# A strand-pairing minibinder for ubiquitin conjugating enzyme E2 A

The starting design is a 74-residue minibinder that lays its first β-strand alongside a strand of ubiquitin conjugating enzyme E2 A. All structures and binding outcomes here are model predictions, not measurements.

Target sequence: MLQLETVQPRTRVGIERTFKLTIEFTEEYPNKPPTVRFVSKMFHPNVYADGSICLDILQNRWSPTYDVSSILTSIQSLLDEPNPNSPANSQAAQLYQENKREYEKRVSAIVEQSWRDC

Starting binder: MEKRVLSEKDLKMFFEMLKNKSLEEAIRVAREVIEKVGSSSFSFEIELVFTSKSGTVRFIIRSNGDRVVIVEIR

Predicted complex (target, then binder):
């Protein structure tokens, strides 16, 4: 939940844009998790170069009781708070920990590029 | 483009036209995504892909104010 102090909603780190995802379901869903990939280029500690996501509920912590809303909520949380225990992009993980300003610059550059590619 | 904004009524009409049980599940999932995207503080564009031995169904769902776009069904 965002709290609006006066006029503007707060801007969160790394979430200033539209996130483009593909979610693929097979006949094994919900017994197995769907495949989730970011379509646009990402710079995030837990997102691989091919767009796949290092997230436990999409892997060994999947439960057939989860739904797509649970998946999107978990992805939203991961975008807000990268998980240091699941590094998929070591450069992004290192910058997030050591130089938050540079991390944010790299994220913004990728976001701007994705708008042009869209 | 063949894409347009689709309502819940449009989704029901597509379901009736296709008469596919795997499509029933795809429509149900698409409604869950529409609700989550509409209530989310994040802006999402989501392609749902449902693959079965009967074929593949694709939905594109985008947060755009009060609208959601369903683009392709195959």
């Amino acid at each position: 939940m965002l709290q609006l102090e006066t006029v503007q909603p707060r801007t969160r780190v790394g979430i200033e844009r539209t996130f483009k995802l593909t979610i693929e379901f097979t006949e094994e869903y919900p017994n197995k998790p769907p495949t989730v990939r970011f379509v646009s280029k990402m710079f995030h500690p837990n997102v691989y170069a091919d767009g796949s996501i290092c997230l436990d509920i999409l892997q060994n912590r999947w439960s057939p009781t989860y739904d797509v809303s649970s998946i999107l909520t978990s992805i939203q949380s991961l975008l807000d708070e990268p998980n240091p225990n699941s590094p998929a992009n070591s450069q992004a993980a290192q910058l997030y920990q050591e130089n938050k300003r540079e991390y944010e610059k790299r994220v913004s550059a990728i976001v701007e590029q994705s708008w042009r590619d869209c | 483009m063949e894409k347009r904004v689709l309502s819940e009524k449009d989704l029901k009409m597509f379901f009736e036209m296709l008469k596919n049980k795997s499509l029933e599940e795809a429509i149900r999932v698409a409604r869950e995504v529409i609700e989550k995207v509409g209530s989310s503080s994040f802006s999402f564009e989501i392609e749902l892909v449902f693959t079965s031995k009967s074929g593949t169904v694709r939905f594109i769902i985008r947060s755009n104010g009060d609208r959601v776009v369903i683009v392709e069904i195959r």

Binder residues 43 to 51 form backbone hydrogen bonds with the target's Phe19, Leu21, Ile23 and Phe25. Along this seam, the binder's Phe44, Ile46, Leu48 and Phe50 meet the hydrophobic side chains of those same residues. The binder's second helix lies against the target helix carrying Val68, Ser69, Leu72 and Thr73, while binder Phe42, in a loop, reaches target Phe19, Gln76, Leu79 and Asp80.

Each variant is built on the running best and compared with it.

## 1. K36R + E45A + I46L

With K36R + E45A + I46L, the binder is far less likely to bind, by the model. In the starting design, helical Lys36 hydrogen-bonds to target Thr73, while Glu45 and Ile46 on the pairing strand meet target Lys20 and Leu21, Ile23 and Leu72, respectively. The variant cannot be placed reliably, and the blame cannot be divided among its substitutions.

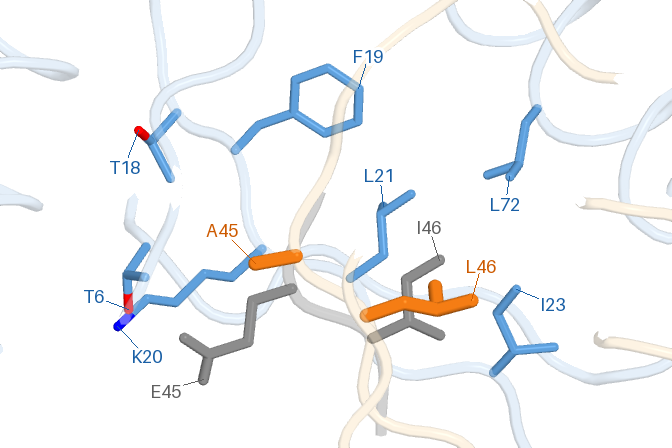
E45A and I46L near target Lys20, Leu21, Ile23 and Leu72, with old side chains gray, new ones orange and target residues blue. Dashes in these pictures mark polar contacts in a single prediction; the discussion ignores those that don't recur across predictions.

## 2. F50W

F50W leaves predicted binding about the same. Late in the pairing strand, tryptophan keeps phenylalanine's contact with target Phe25 and adds Tyr29. However, the binder moves and its Ser43 loses a hydrogen bond to target Thr18, which may cancel the benefit of a broader ring.

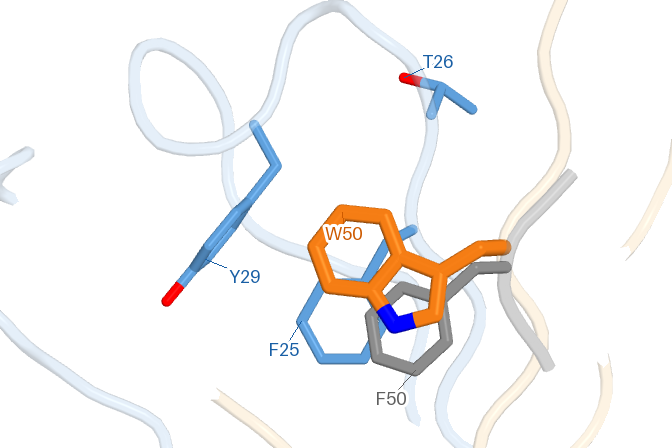
F50W with target Phe25, Thr26 and Tyr29, the old binder overlaid on the new pose.

## 3. L48Y

L48Y makes binding much less likely in the model. Leu48 rests against target Ile23 in the middle of the seam, and with tyrosine no dependable arrangement emerges. A rigid, hydroxyl-tipped ring may be too large or too polar for this spot.

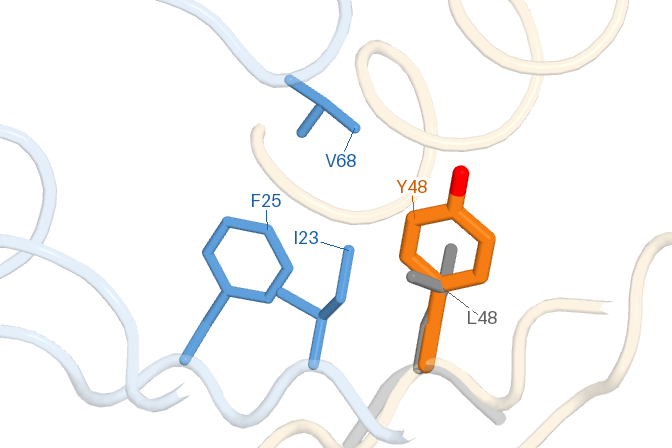
L48Y beside target Ile23, Phe25 and Val68.

## 4. V49I

The model finds V49I about as likely to bind as the running best. Both strand residues touch target Glu24 and pair through the backbone with Ile23 and Phe25. Isoleucine preserves valine's strand-friendly β-branching, and its extra carbon finds no new partner.

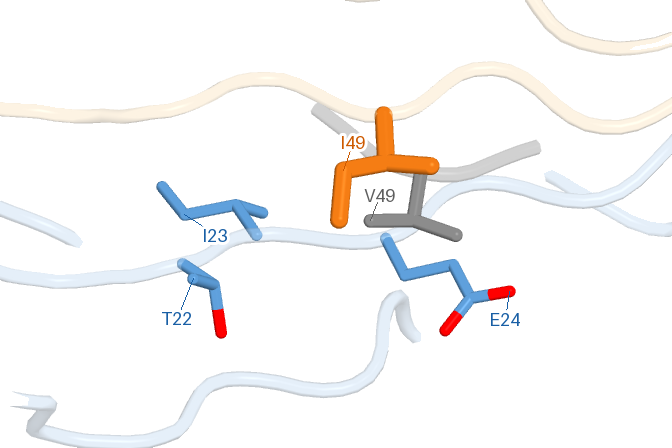
V49I with target Thr22, Ile23 and Glu24.

## 5. V49E + F50I + K53M

For V49E + F50I + K53M, the predicted chance of binding falls sharply. The original residues, at the strand's end and in the following loop, meet target Glu24, Phe25 and Glu27, respectively. No reliable complex remains to inspect. Adding an acid and removing a lysine near target glutamates could hurt, as could losing the aromatic ring.

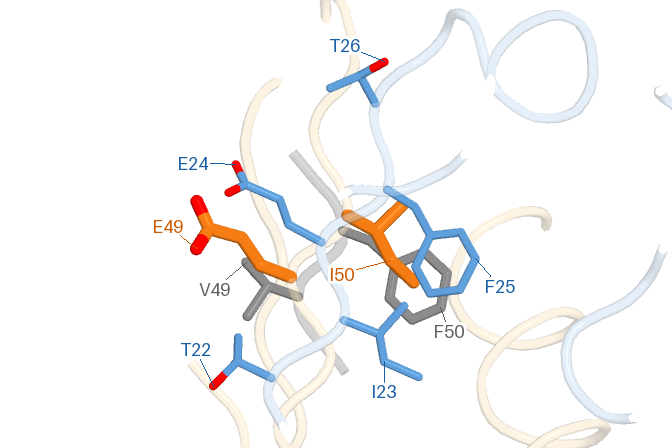
V49E and F50I overlaid on the earlier pose, near target Ile23, Glu24 and Phe25.

## 6. I46Y

I46Y is less likely to bind, by the model. Tyrosine at this central strand position retains target Leu21 and Leu72 but loses Ile23. The binder repositions, parting its Val33 from target Val68, Phe42 from Gln76 and Ser43 from Thr18. The ring seems to fit poorly between the target's strand and helix.

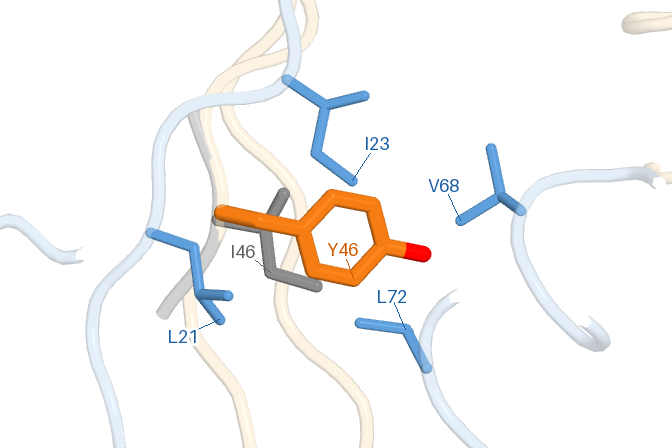
I46Y among target Leu21, Ile23, Val68 and Leu72.

## 7. T51D

T51D makes the binder far less likely to bind in the prediction. Thr51, near the strand's end, hydrogen-bonds to target Glu24 and pairs with the Phe25 backbone. The aspartate variant has no trustworthy placement, plausibly because a hydrogen-bond donor has become a charge that repels Glu24.

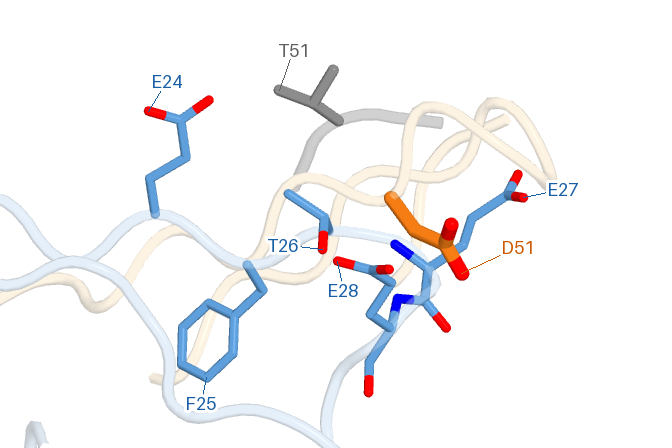
T51D overlaid on the earlier pose, near target Glu24, Phe25 and Glu27.

## 8. S52D

Predicted binding is essentially unchanged by S52D. Like serine, aspartate touches target Glu27, now bringing two negative charges together. At the very tip of the strand, water or side-chain movement may soften the repulsion.

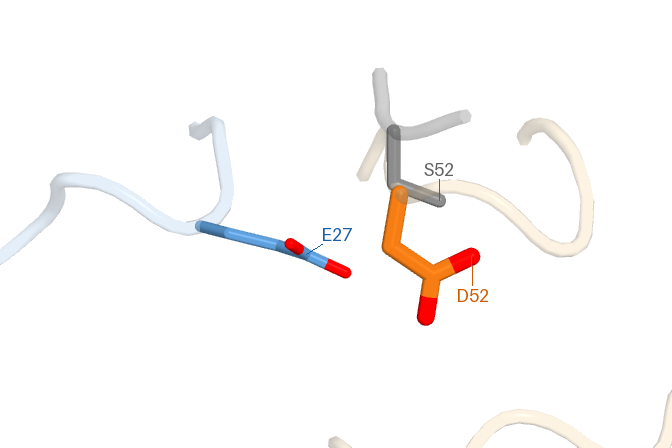
S52D beside target Glu27, the old binder overlaid on the new pose.

## 9. K36D

K36D lowers the modelled likelihood of binding. From the second helix, lysine stretches along target Ser69, Leu72 and Thr73, hydrogen-bonding to the last. Aspartate reaches only Ser69, and as the binder moves, its Phe42 leaves target Leu79 and its Ser43 loses the bond to Thr18. Lysine's length and donor tip both appear useful.

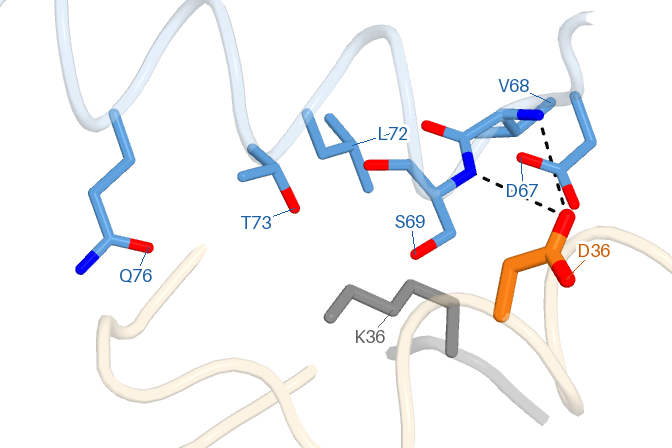
K36D facing target Ser69, Leu72 and Thr73.

## 10. E45I

With E45I, binding is predicted to be neither more nor less likely. Isoleucine keeps the strand's backbone bonds and the contact with target Lys20, and adds Thr18. Elsewhere, binder Glu25 meets target Tyr29 and binder Glu32 bonds to the Val68 backbone, without net benefit. Position 45 evidently does not require an acid.

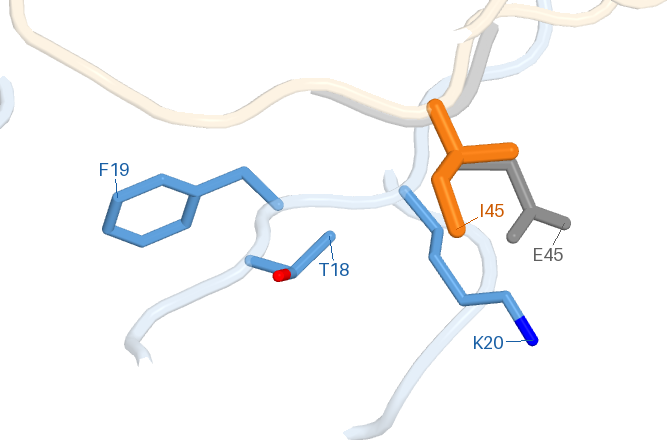
E45I with target Thr18, Phe19 and Lys20.

## 11. L48E

The model rates L48E far less likely to bind and cannot settle on a complex. Glutamate puts a charge where the strand's leucine met target Ile23, and burying it would be costly. Together with L48Y, this suggests a need for a moderately sized, nonpolar side chain.

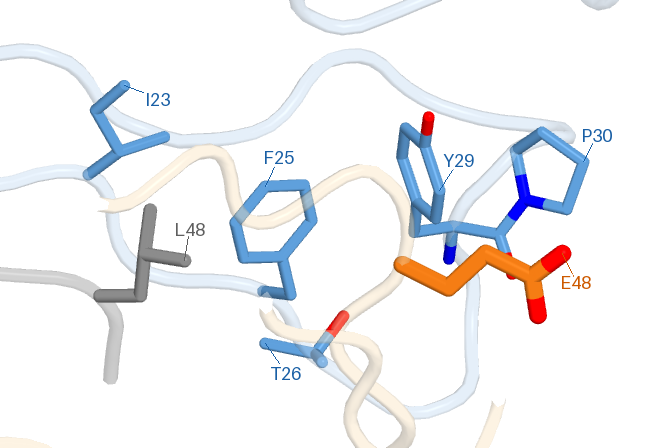
L48E overlaid on the earlier pose, near target Ile23, Phe25 and Tyr29.

## 12. F44I

F44I leaves the binder less likely to bind, according to the model. Early in the strand, phenylalanine spans target Phe19 and Leu21, whereas isoleucine touches only Phe19. The preceding binder loop also loosens: Ser40 loses its bond to target Gln76, and Phe42 leaves Phe19 and Leu79. The smaller side chain probably underfills the site.

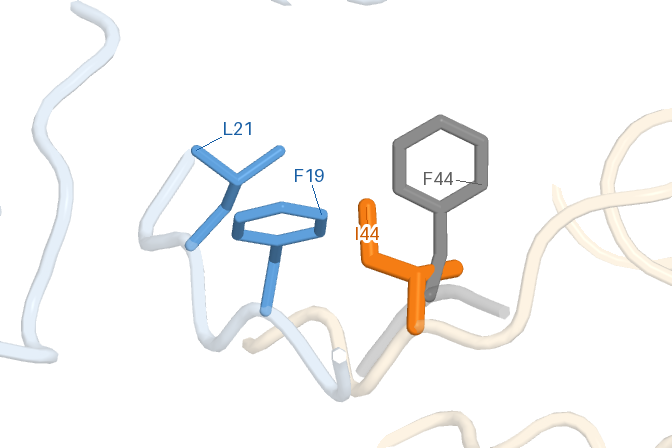
F44I with target Phe19 and Leu21, the old binder overlaid on the new pose.

## 13. F44W

F44W is more likely to bind, by the model, and becomes the running best. Tryptophan retains target Phe19 and Leu21, while binder Glu32 gains contact with target Asp67 and Val68, including a hydrogen bond to the Val68 backbone. Given the result with isoleucine, a large aromatic probably fills this site better and may help seat the binder's helix.

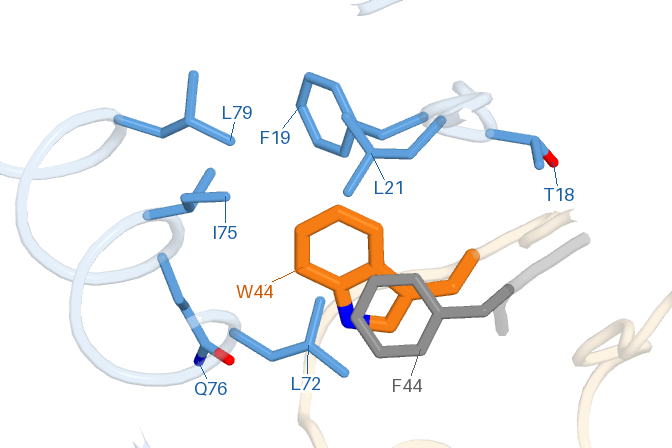
F44W among target Phe19, Leu21, Leu72, Gln76 and Leu79.

## 14. I46M + D66T + V69Q

Binding becomes less likely in the model with I46M + D66T + V69Q. Methionine trades target Ile23 for Leu21 while keeping Leu72. Binder Asp66, in a loop, and Val69, in the third strand, only graze the target's N-terminal stretch, and their replacements make no lasting contact. The binder also moves, costing its Glu32 the bonds to target Val68 and Ser69. Losing Ile23 echoes I46Y, though methionine's effect is not isolated.

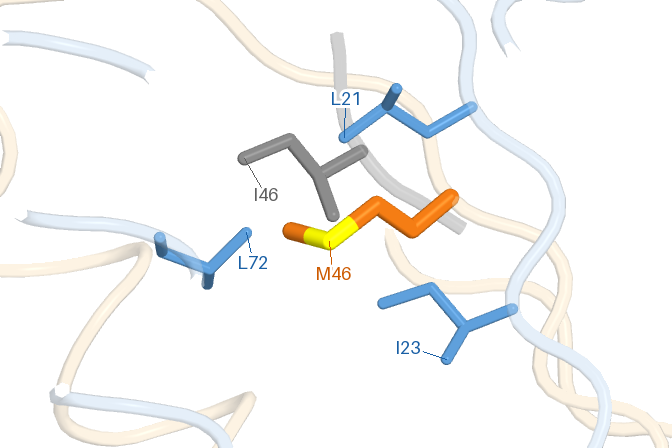
I46M with target Leu21, Ile23 and Leu72.

## 15. V33T + T51K + I70D

V33T + T51K + I70D makes binding far more likely, by the model, and all three substitutions join F44W in the running best. Threonine at 51 makes only a backbone bond in the preceding design; lysine keeps it and adds a salt bridge to target Glu24. Helical Thr33 touches target Val68 as valine did, and third-strand Asp70 gives up isoleucine's glancing contact with target Gln3 and Leu4.

The binder resettles, losing hydrogen bonds from its Glu32 to target Ser69 and its Ser41 to Gln76. The salt bridge is an attractive explanation, consistent with T51D, but the gain belongs to the combination.

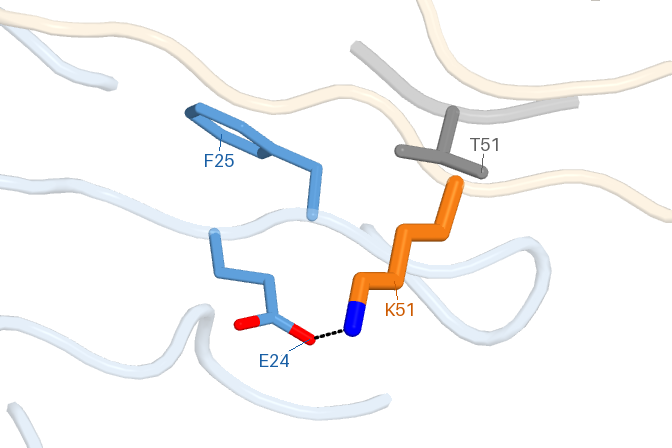
T51K with target Glu24 and Phe25.

## 16. E32Q + S39E + F42Y

E32Q + S39E + F42Y has little effect on predicted binding. On the helix, Gln32 removes a negative charge near target Asp67 and touches Val68, while position 39 stays out of steady contact. Loop residue Tyr42 keeps phenylalanine's partners and hydrogen-bonds to target Asp80. Other contacts come and go, with binder Thr33 leaving target Val68 and Leu48 leaving Phe25, so gains and losses may balance.

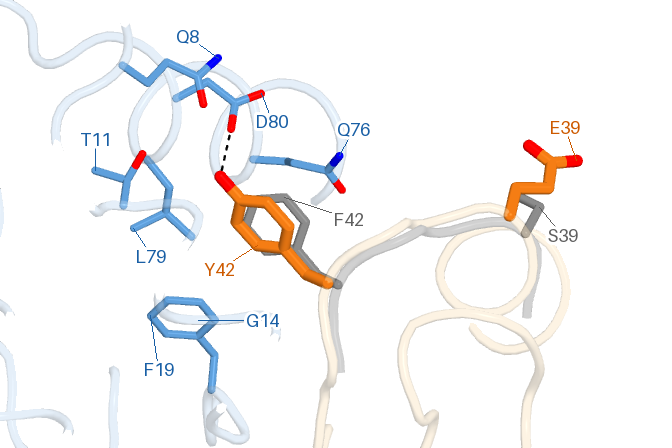
F42Y and S39E with target Phe19, Gln76, Leu79 and Asp80.

## 17. E25D + V29I + F50Y

The model judges E25D + V29I + F50Y less likely to bind. Helical Val29 and strand residue Phe50 both lie against target Phe25; Ile29 loses that contact and Tyr50 only brushes it. Binder Asp25, also helical, loses glutamate's faint touch on target Tyr29. In the altered placement, binder Met17 and Leu18 reach target Phe25, but Thr33 leaves target Val68 and Lys36 leaves Ser69. The new contacts seem poor compensation, and no single substitution can be blamed.

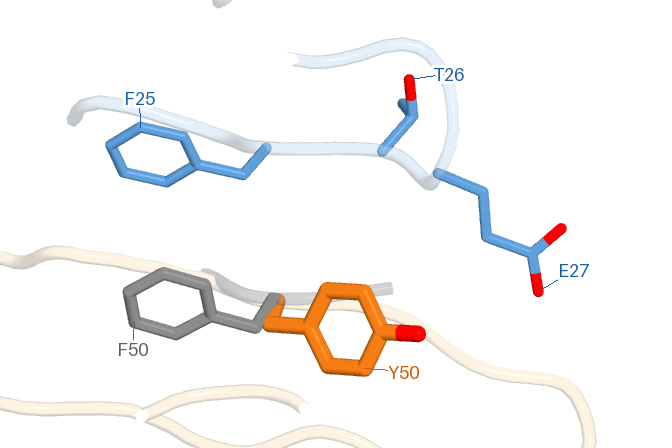
F50Y near target Phe25, Thr26 and Glu27.

## 18. I46L

I46L alone makes predicted binding far less likely. Leucine keeps target Leu21 but exchanges Ile23 for Leu72, and binder Ser43 loses its bond to target Thr18. These modest changes do not fully explain so large a drop. Still, tyrosine, methionine and leucine all lose Ile23, suggesting that isoleucine's particular shape matters at the strand's center.

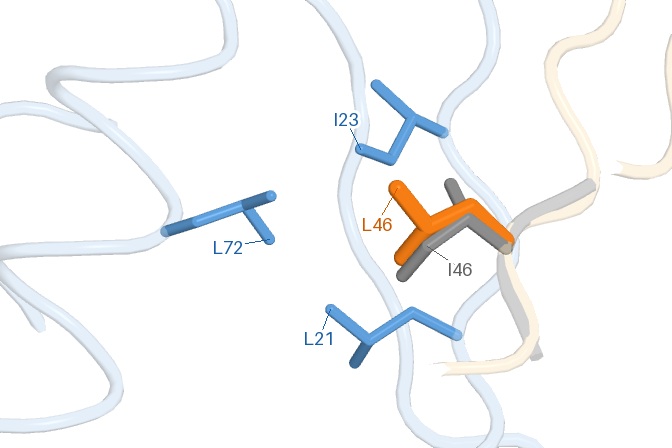
I46L among target Leu21, Ile23 and Leu72.

## 19. K36D + I46T + V49K

With K36D + I46T + V49K, the model finds binding much less likely and offers no credible placement. The variant replaces the helical lysine that bonds to target Thr73, the strand isoleucine on Leu21 and Ile23, and the valine beside Glu24. K36D was already unfavorable alone, and threonine offers less hydrophobic surface, so any benefit of lysine near Glu24 could be masked.

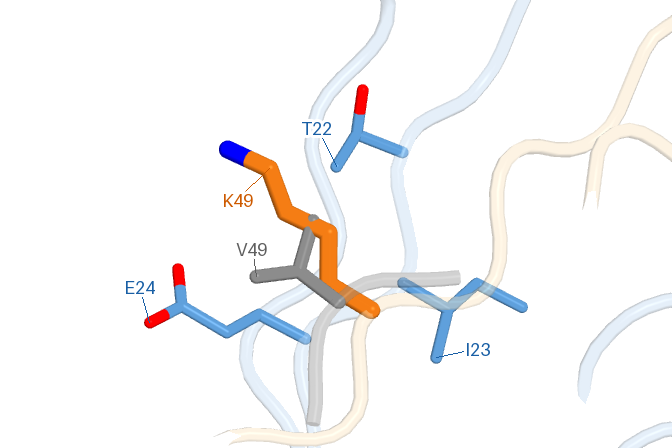
V49K near target Thr22, Ile23 and Glu24.

## The resulting design

The best design is variant 15, which carries V33T + F44W + T51K + I70D. By the model, it is far more likely to bind than the starting design, and its interface is predicted with confidence.

Final binder: MEKRVLSEKDLKMFFEMLKNKSLEEAIRVARETIEKVGSSSFSWEIELVFKSKSGTVRFIIRSNGDRVVDVEIR

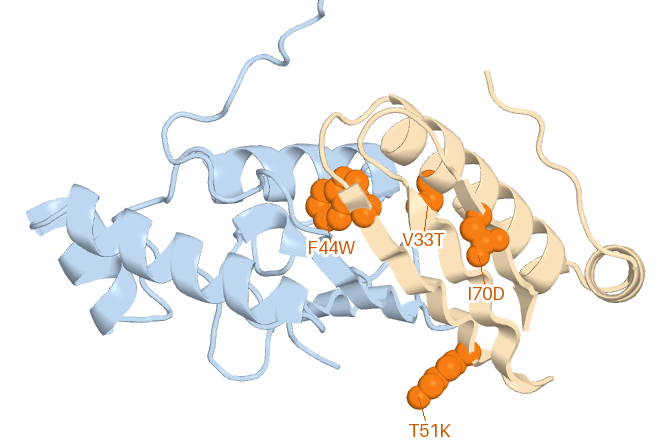
The final complex, with the target pale blue, the binder pale orange and side chains that differ from the start as orange spheres.

## What this target wants

The predictions favor a binder strand paired with target Phe19 through Phe25 and lined with well-fitted hydrophobic side chains. Binder position 44 prefers a large aromatic, with tryptophan touching target Phe19, Leu21, Leu72 and Gln76 in the final complex. Position 46 favors isoleucine and 48 leucine, both against target Ile23. Position 50 accepts phenylalanine or tryptophan against target Phe25.

Around this core, the model favors the long reach of binder Lys36 to target Thr73 and, within the combination tested, Lys51 opposite target Glu24. Binder positions 45, 49 and 52 tolerate isoleucine, isoleucine and aspartate, respectively.

The predictions argue against aspartate at binder positions 36 and 51, a charge or bulky polar ring at 48, shrinking 44, and reshaping 46, even to leucine.